The nanobody covered an acidic patch of strands and adjoining loops on a bacterial OB-fold domain-containing protein from Comamonadaceae. All structures and binding outcomes here came from prediction, not experiment.

Target sequence: MLAGGTAFANPAHAPAAAAAPGGYAGPSSVPVSTVRQLLDSGRDDQQVRLQGRIVSHDGGKHYTFADDSGRIPVEIKARHFPPGRTVGAEQRVELHGEFEKGRHKTEVEVERLVVLN

Starting nanobody: QVQLQESGGGLVQPGGSLRLSCAASGSLGSDYKIGWYRQTPGNQRELVATIASNGAIKYADSLKGRFTISRENAENTVYLQMNSLKPEDTAIYYCKYRETTRDDRIIRYWGQGTQVTVSS

In silico complex, binder last:
Amino acid sequence: MLAGGTAFANPAHAPAAAAAPGGYAGPSSVPVSTVRQLLDSGRDDQQVRLQGRIVSHDGGKHYTFADDSGRIPVEIKARHFPPGRTVGAEQRVELHGEFEKGRHKTEVEVERLVVLN
Amino acid sequence: QVQLQESGGGLVQPGGSLRLSCAASGSLGSDYKIGWYRQTPGNQRELVATIASNGAIKYADSLKGRFTISRENAENTVYLQMNSLKPEDTAIYYCKYRETTRDDRIIRYWGQGTQVTVSS
């Protein structure tokens, strides 16, 4: 791991650093997409916001995410999980990240995970 | 394994220009792209531009016309020329390498980031 001095992308996303006057910069302006929508029409490098469940750990940083419309592999670094709390397969979550296409497989690189109620 | 070295960030006046460099070294694959992303506190990293190993270029819609991505193949260096800089361009700029392997795996490496500050 390259440790470049300053904590990467800190300050943390968690502070409610609200929108400046004249614009909105809240927690996410990206509309919620379904897995099916991404698989059918998602563009490489598209920012995405998904709501569903993390249904399996597939080794390392790799997990499977599911909503009512389908399943998609996701990469989630350990730091994105809430500290002091387990996220189980039945826990609803919201994932923010980037949709990425390989030749025959697709995946989401997760940058933020929010537990939903 | 790929390493990325970013350079060229700094403090610049509004209206000024900077040229960022991302030198990629190590074992680059044949099907890859290198891109620039930027991040302000409290926000996701935002795509700025990418250039693929086959030369295909993509820009974020909001940044068309002011920023230019290019590549010098002899040293595997990707440049971001940023012109007409505005205070809202202030961010940490990251280089990202992404490769699709022959067995269809996605491999990712990020640089450490370089600060760009646009202020009078």

Residues were numbered sequentially along each chain, without an antibody scheme. Each mutant was made from, and compared with, the best design so far, called the parent.

S53Y replaced a CDR2 serine that had no steady contact with the target. What it produced was essentially unaltered predicted binding, and the parent stayed. Tyr53 found no partner either, although the framework picked up contacts with the target's Gly97, Glu109 and Glu111.

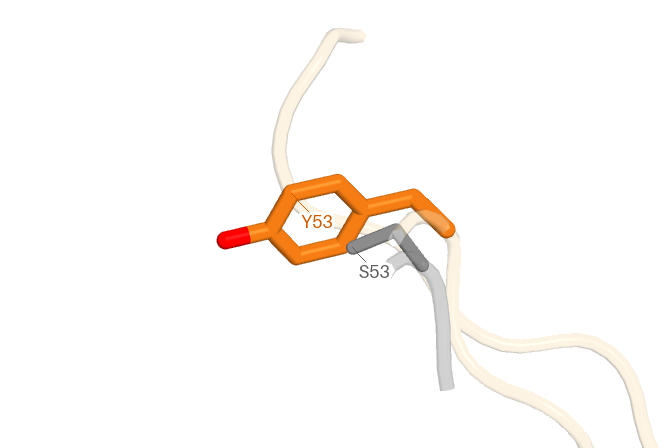
S53Y, with no target residue near enough to draw; close-ups show old side chains in gray, new ones in orange and target residues in blue. The close-ups each come from a single predicted structure, whose polar contacts are dashed; the text counts only contacts that most of the models share.

R98G, D104N and R108E came together in CDR3. Arg98 had formed salt bridges with the target's Asp44 and Asp45, Asp104 had hydrogen-bonded to the target backbone from Arg103 to Lys105, and Arg108 had paired with the target's Glu75, Glu100, Glu107 and Glu109. In predicted binding, this was a long step backward. No reliable pose emerged, plausibly because two positive charges were removed and a negative one was set among glutamates.

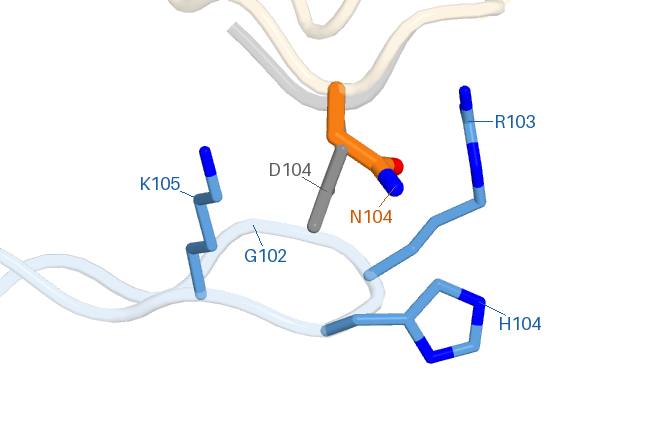
D104N laid onto the parent's pose, beside the target's Gly102 to Lys105.

R102H changed a CDR3 residue whose contact was a backbone hydrogen bond with the target's Arg103. Modelled with the target, the mutant seemed a much weaker binder. It could not be placed with confidence, which the contacts did not explain, since histidine offers the same backbone.

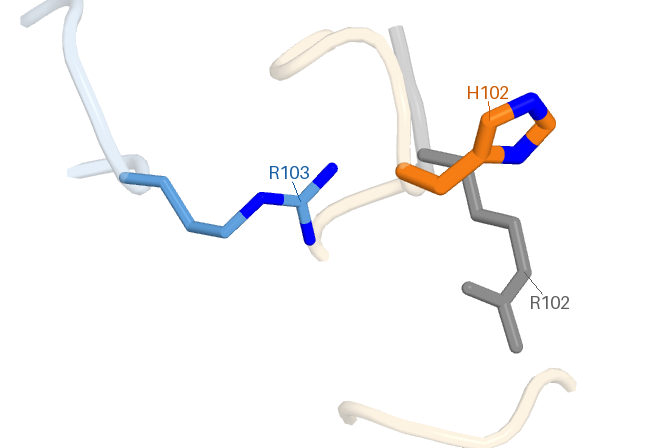
R102H laid onto the parent's pose, near the target's Arg103.

K58A was paired with I106E. In CDR2, Lys58 had bonded to the backbone of the target's Asp44 and the charge of Asp45; in CDR3, Ile106 had rested on the target's Glu100, Gly102 and Glu107. The predicted effect was unfavorable, and the pose was uncertain. Glu106 may have been repelled by the target's glutamates, though alanine also gave up a polar side chain.

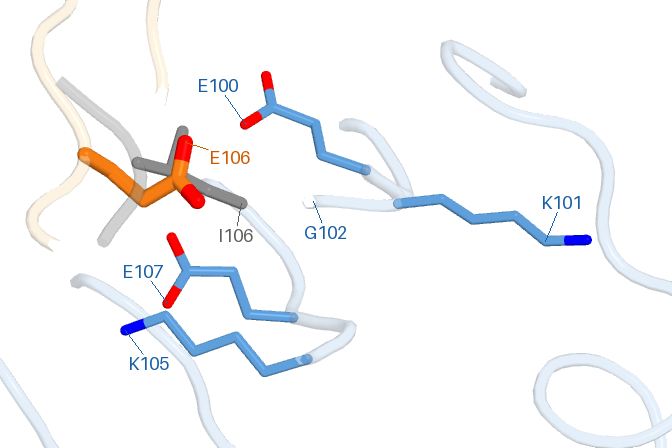
I106E among the target's Glu100, Lys101, Gly102, Lys105 and Glu107.

D104T and R108Y altered the binder's hold on the target's Arg103 to Lys105 loop and its salt bridges to the glutamate cluster. What the pair produced was far weaker predicted binding. With no dependable pose, the loss could not be assigned to either replacement.

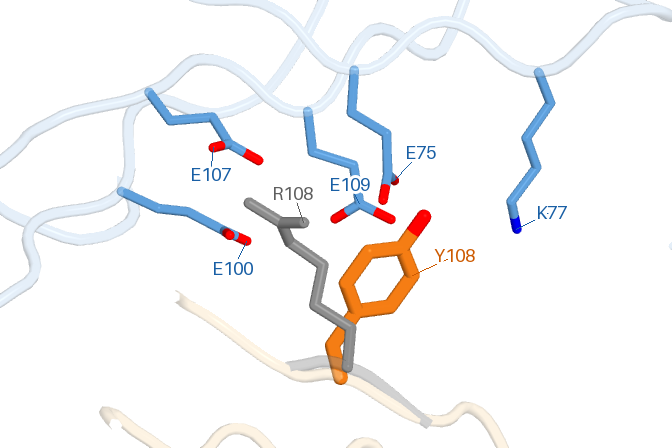
R108Y laid onto the parent's pose, with the target's Glu75, Lys77, Glu100, Glu107 and Glu109.

R98L, D104N and R108F replaced the loop-binding aspartate and put hydrophobic side chains where arginines had met the target's aspartates and glutamates. Computed binding fell far below the parent's, and no convincing complex formed. Leucine and phenylalanine cannot hydrogen-bond to carboxylates through their side chains, a possible cause alongside the loss of Asp104.

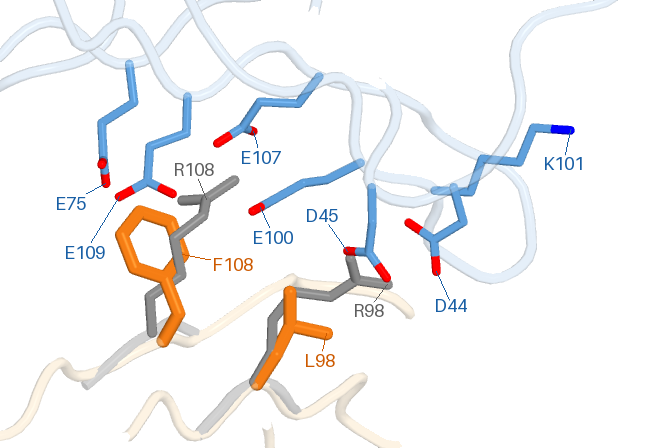
R108F and R98L laid onto the parent's pose, with target residues including Asp44, Asp45, Glu100 and Glu109.

E99Y and I106M changed two CDR3 residues: Glu99, which had no lasting contact, and Ile106, which lay on the target's Glu100, Gly102 and Glu107. The modelled mutant appeared to bind more strongly and became the parent. Tyr99 stayed off the target, while Met106 packed against the target's Glu100 and Lys101. The binder's Arg98 gained a salt bridge to Glu100, and its Gln44 and Arg45 gained hydrogen bonds to the target's Gly97 and Glu111. Either shedding a negative charge near an acidic surface or methionine's flexibility could have helped.

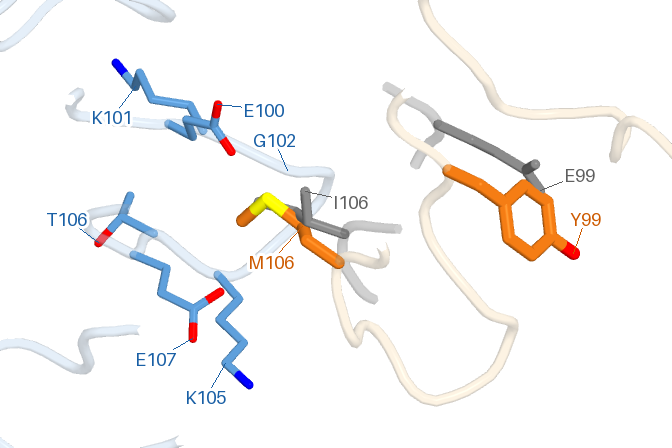
I106M and E99Y, with target residues including Glu100, Lys101, Gly102 and Glu107.

R108Y was then made alone, replacing the arginine that bridged the target's Glu75, Glu100, Glu107 and Glu109. Its predicted effect was unfavorable. Tyr108 lay against the same glutamates and hydrogen-bonded to Glu107, but the pose shifted, and the binder's Gln44 and Arg45 lost contacts with the target's His96, Gly97 and Glu111. In this parent, the ring's packing apparently did not make up for those losses and the missing charge.

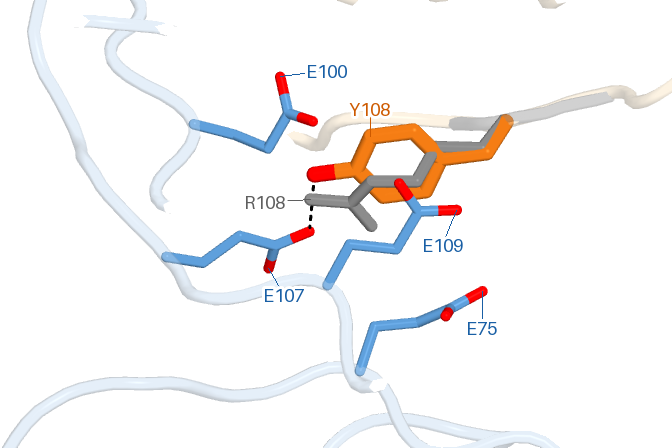
R108Y by the target's Glu75, Glu100, Glu107 and Glu109, with the old binder laid onto the new pose.

R98N, D104T and R108L removed Arg98's salt bridges to the target's Asp44 and Glu100, Asp104's bonds to the backbone of the target's His104 and Lys105, and Arg108's pairing with the glutamates. What resulted was much weaker predicted binding, without a trustworthy pose. Short, neutral side chains probably could not stand in for all of these anchors at once.

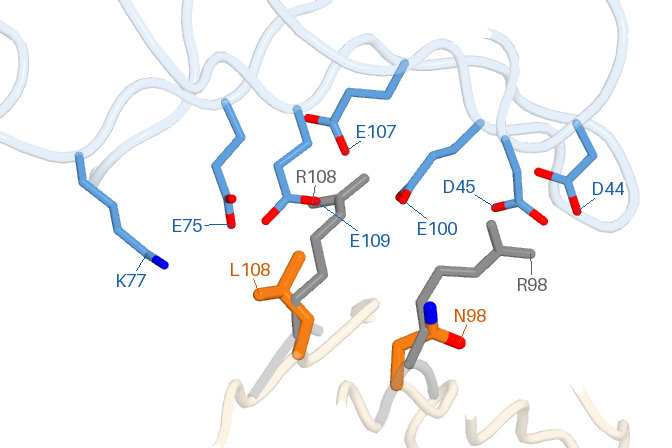
R108L and R98N laid onto the parent's pose, with target residues including Asp44, Asp45, Glu100 and Glu109.

K58P, D104Y and R108Y changed the residues that held the target's Asp44 and Asp45, its His104 loop and its glutamate cluster, respectively. In predicted binding, the mutant was a step back. Pro58 made no steady contact, Tyr104 merely leaned on the target's His104, and Tyr108 covered the glutamates. The pose shift and framework losses resembled those with R108Y alone, so that replacement may have accounted for much of the decline.

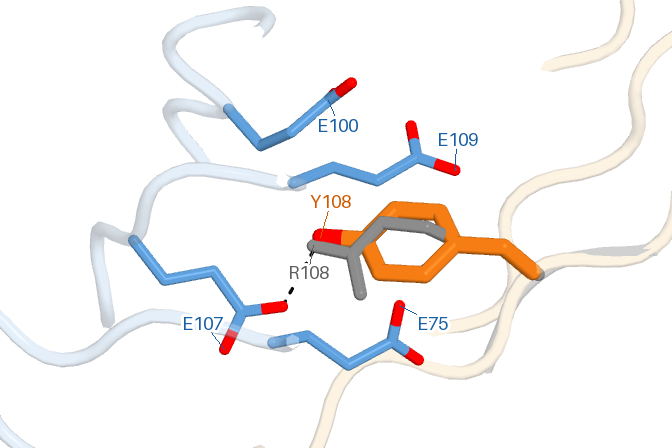
R108Y against the target's Glu75, Glu100, Glu107 and Glu109.

K33R in CDR1 came with R102V and D104Y. Lys33 had bridged the target's Asp44 and Asp45, Arg102 now only grazed the target's Arg103, and Asp104 had bonded to the loop backbone. The modelled mutant seemed a weaker binder. Arg33 reached only Asp44, Val102 had no steady partner, and Tyr104 traded the hydrogen bonds for packing on the target's His104. The pose moved and framework contacts were lost, with no single replacement clearly responsible.

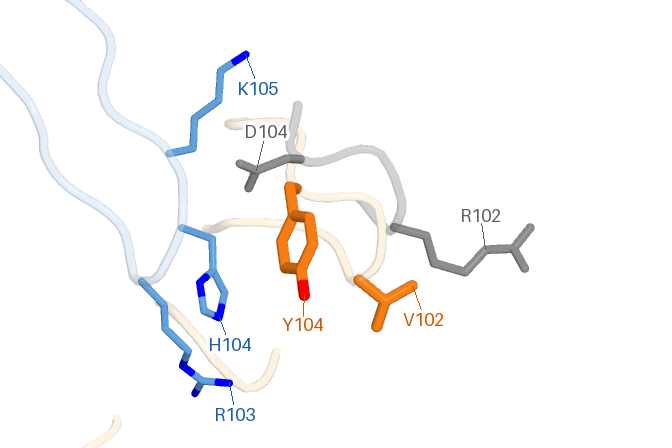
D104Y and R102V near the target's Arg103, His104 and Lys105.

R102S shortened the arginine that brushed the target's Arg103. The predicted effect on binding was negligible, and the parent was kept. Ser102 made a backbone hydrogen bond with that residue, while the binder's Trp110 stopped packing on the target's Glu109. Arginine thus seemed dispensable here, leaving the earlier histidine result unexplained.

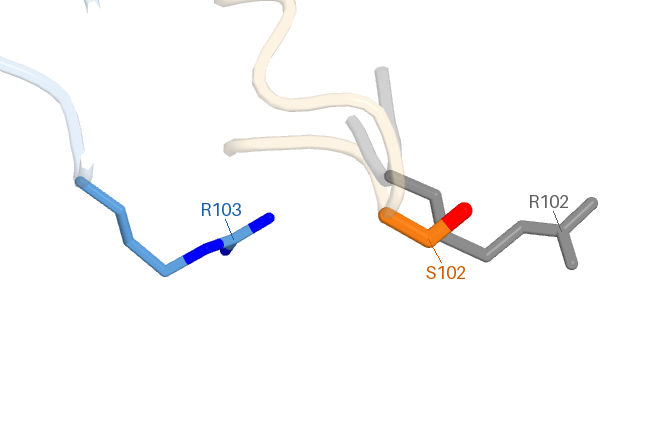
R102S near the target's Arg103, with the old binder laid onto the new pose.

R98H, R102G and R108K replaced the arginines facing the target's Asp44 and Glu100, its Arg103, and its glutamate cluster. What they produced was far weaker computed binding and no credible pose. Keeping a charge at 108 was not enough; the shorter, mostly neutral His98 or a loop loosened by glycine might have contributed.

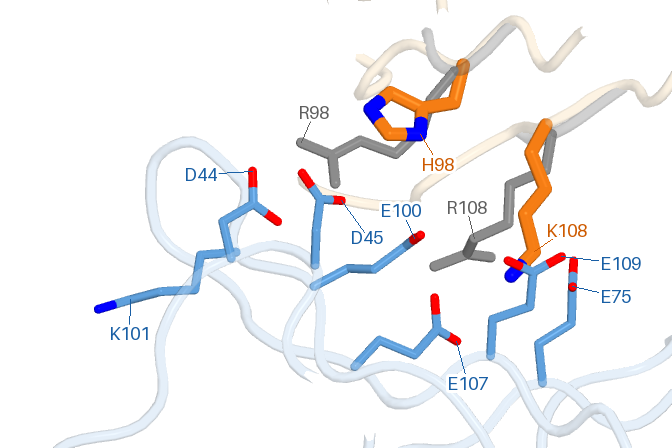
R108K and R98H laid onto the parent's pose, with target residues including Asp44, Asp45, Glu100 and Glu109.

T101N, D104E and R108Q altered CDR3's backbone link to the target's Arg103, its bonds to the target's His104 and Lys105, and its salt bridges to the glutamates. Predicted binding was far poorer than the parent's, and the placement was unreliable. Glutamate may have been too long to mimic Asp104, and glutamine lacked arginine's charge, but these effects were not separated.

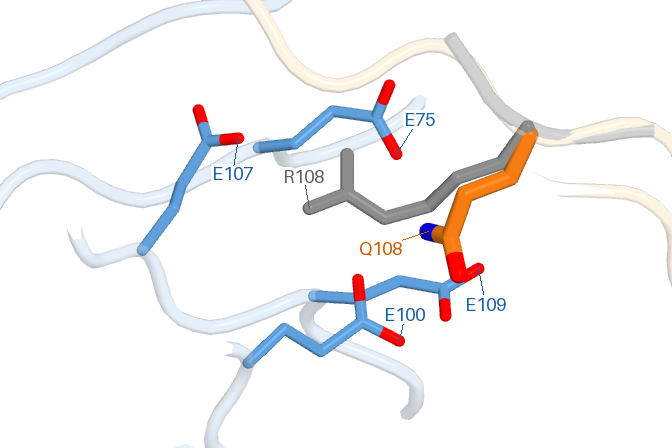
R108Q laid onto the parent's pose, with the target's Glu75, Glu100, Glu107 and Glu109.

A52E, T100I and M106I were combined. Ala52 in CDR2 had no steady contact, Thr100 had lain on the target's Arg103, and Met106 on the target's Glu100 and Lys101. In the model, the mutant seemed no different as a binder and was not kept. Glu52 found no partner, Ile100 engaged the target's Gly102 and Arg103, and Ile106 packed on Glu100 and Gly102. The binder's Arg98 lost its hold on the target's Glu100 and Lys101, perhaps cancelling any gain.

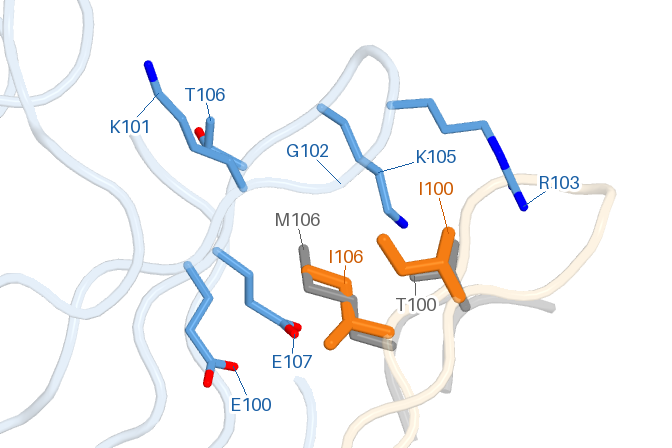
M106I and T100I, with target residues including Glu100, Lys101, Gly102 and Arg103.

D104W alone replaced the aspartate bonded to the backbone of the target's His104 and Lys105. The predicted effect was unfavorable. Trp104 only packed on His104, the pose shifted, and the framework lost contacts with the target's His96, Gly97 and Glu111. A small hydrogen-bond acceptor probably suited this loop better than a bulky ring.

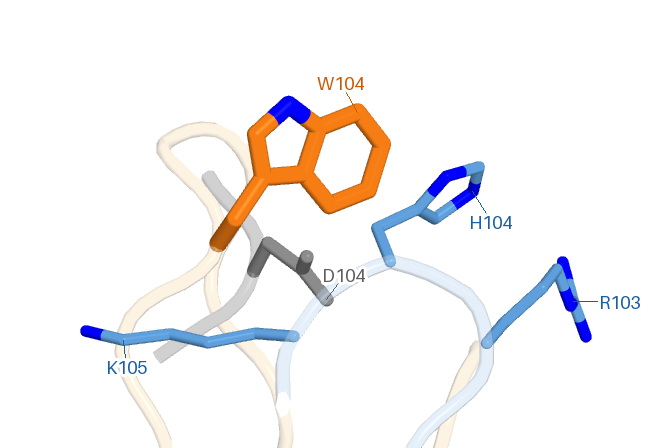
D104W beside the target's Arg103, His104 and Lys105.

K58Q neutralized the lysine that bound the target's Asp44 backbone and Asp45 side chain. What it produced was tighter predicted binding, and this mutant became the parent. Gln58 kept the backbone hydrogen bond without the salt bridge. The binder's Gln44 gained contacts with the target's Val30 and Val48, while its Tyr37 and Lys96 gave up bonds to Glu98. Position 58 apparently needed no charge, and the benefit may have come from a better-seated framework.

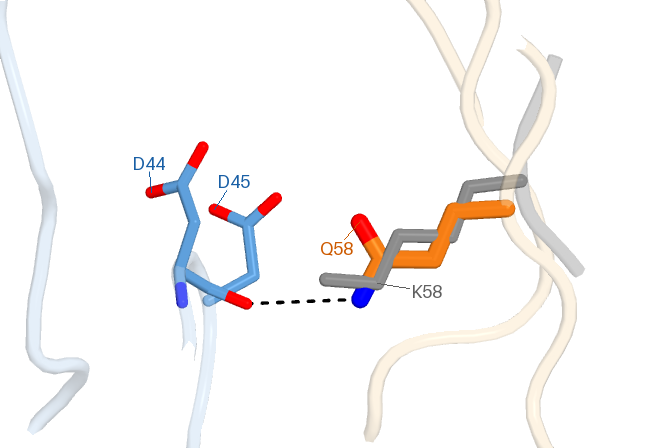
K58Q beside the target's Asp44 and Asp45.

A52Y and S53Y, at CDR2 positions with no steady contact, were combined with R108Y at the arginine facing the target's glutamates. In predicted binding, this improved on the parent and was carried forward. Tyr52 hydrogen-bonded to the target's Asp44, Tyr53 stayed free, and Tyr108 packed across the glutamates and bonded to Glu107. As the pose shifted, the binder's Lys33 reached the target's Glu100 and its Tyr37 and Gln58 engaged Asp45, though Arg98 lost its bridge to Asp45. Since R108Y alone had been unfavorable earlier, Tyr52 or the inherited Gln58 may have supported the shifted pose, but no mutant isolated the cause.

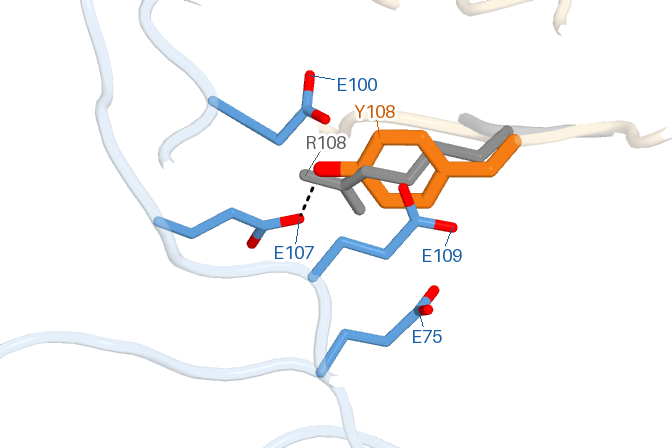
R108Y against the target's Glu75, Glu100, Glu107 and Glu109.

Y52W, K96T and D104G replaced Tyr52, bonded to the target's Asp44; CDR3's Lys96, bridging the target's Asp45, Glu100 and Glu109; and Asp104, resting on the target's His104. The modelled mutant seemed a far weaker binder. It took a different pose, with Trp52 on the target's Thr64, Arg71, Ile72 and Pro73, and neither Thr96 nor Gly104 in steady contact. Losing the central lysine was a plausible cause, though not the only candidate.

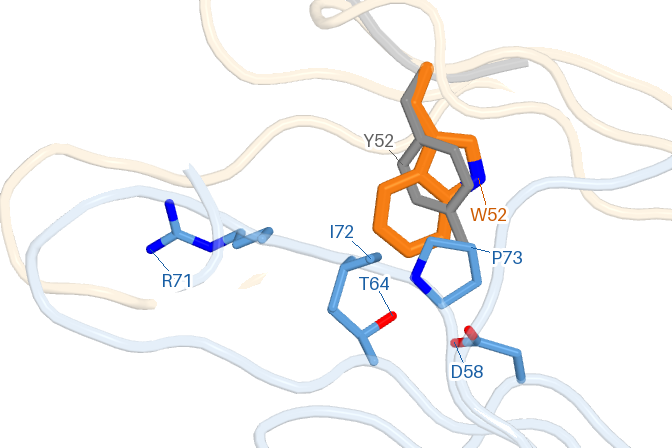
Y52W by the target's Asp58, Thr64, Arg71, Ile72 and Pro73, with the old binder laid onto the new pose.

The best design overall carried A52Y, S53Y, K58Q, E99Y, I106M and R108Y. It was predicted to bind far better than the starting nanobody, with a confidently modelled interface.

Final nanobody: QVQLQESGGGLVQPGGSLRLSCAASGSLGSDYKIGWYRQTPGNQRELVATIYYNGAIQYADSLKGRFTISRENAENTVYLQMNSLKPEDTAIYYCKYRYTTRDDRMIYYWGQGTQVTVSS

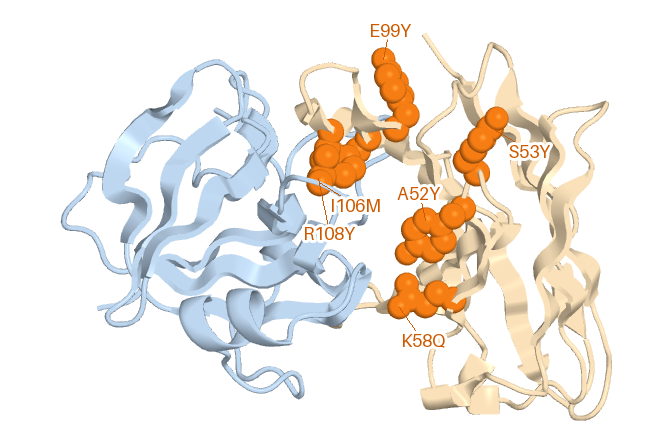
The final complex, with the target in pale blue, the binder in pale orange and side chains differing from the start as orange spheres.

The predictions favored a positively charged center, with the binder's Lys33, Lys96 and Arg98 facing the target's Asp44, Asp45, Glu100 and Glu109. Around it they favored neutral hydrogen-bonding side chains, Tyr52 and Gln58, at the target's aspartates, and a hydrophobic residue at 106 over Glu100. Position 108 suited arginine, or tyrosine in the company of the CDR2 replacements. The framework also carried the interface: Tyr37, Gln44, Arg45 and Trp110 lay against the target's strands, and several mutants predicted to be weaker had lost contacts at 44 and 45. The predictions argued against replacing Asp104, placing histidine at 102 or stripping several CDR3 charges at once. They also disfavored mutants with acids at 106 or 108 or without Lys96 or Arg98, although those replacements were only tried in combination.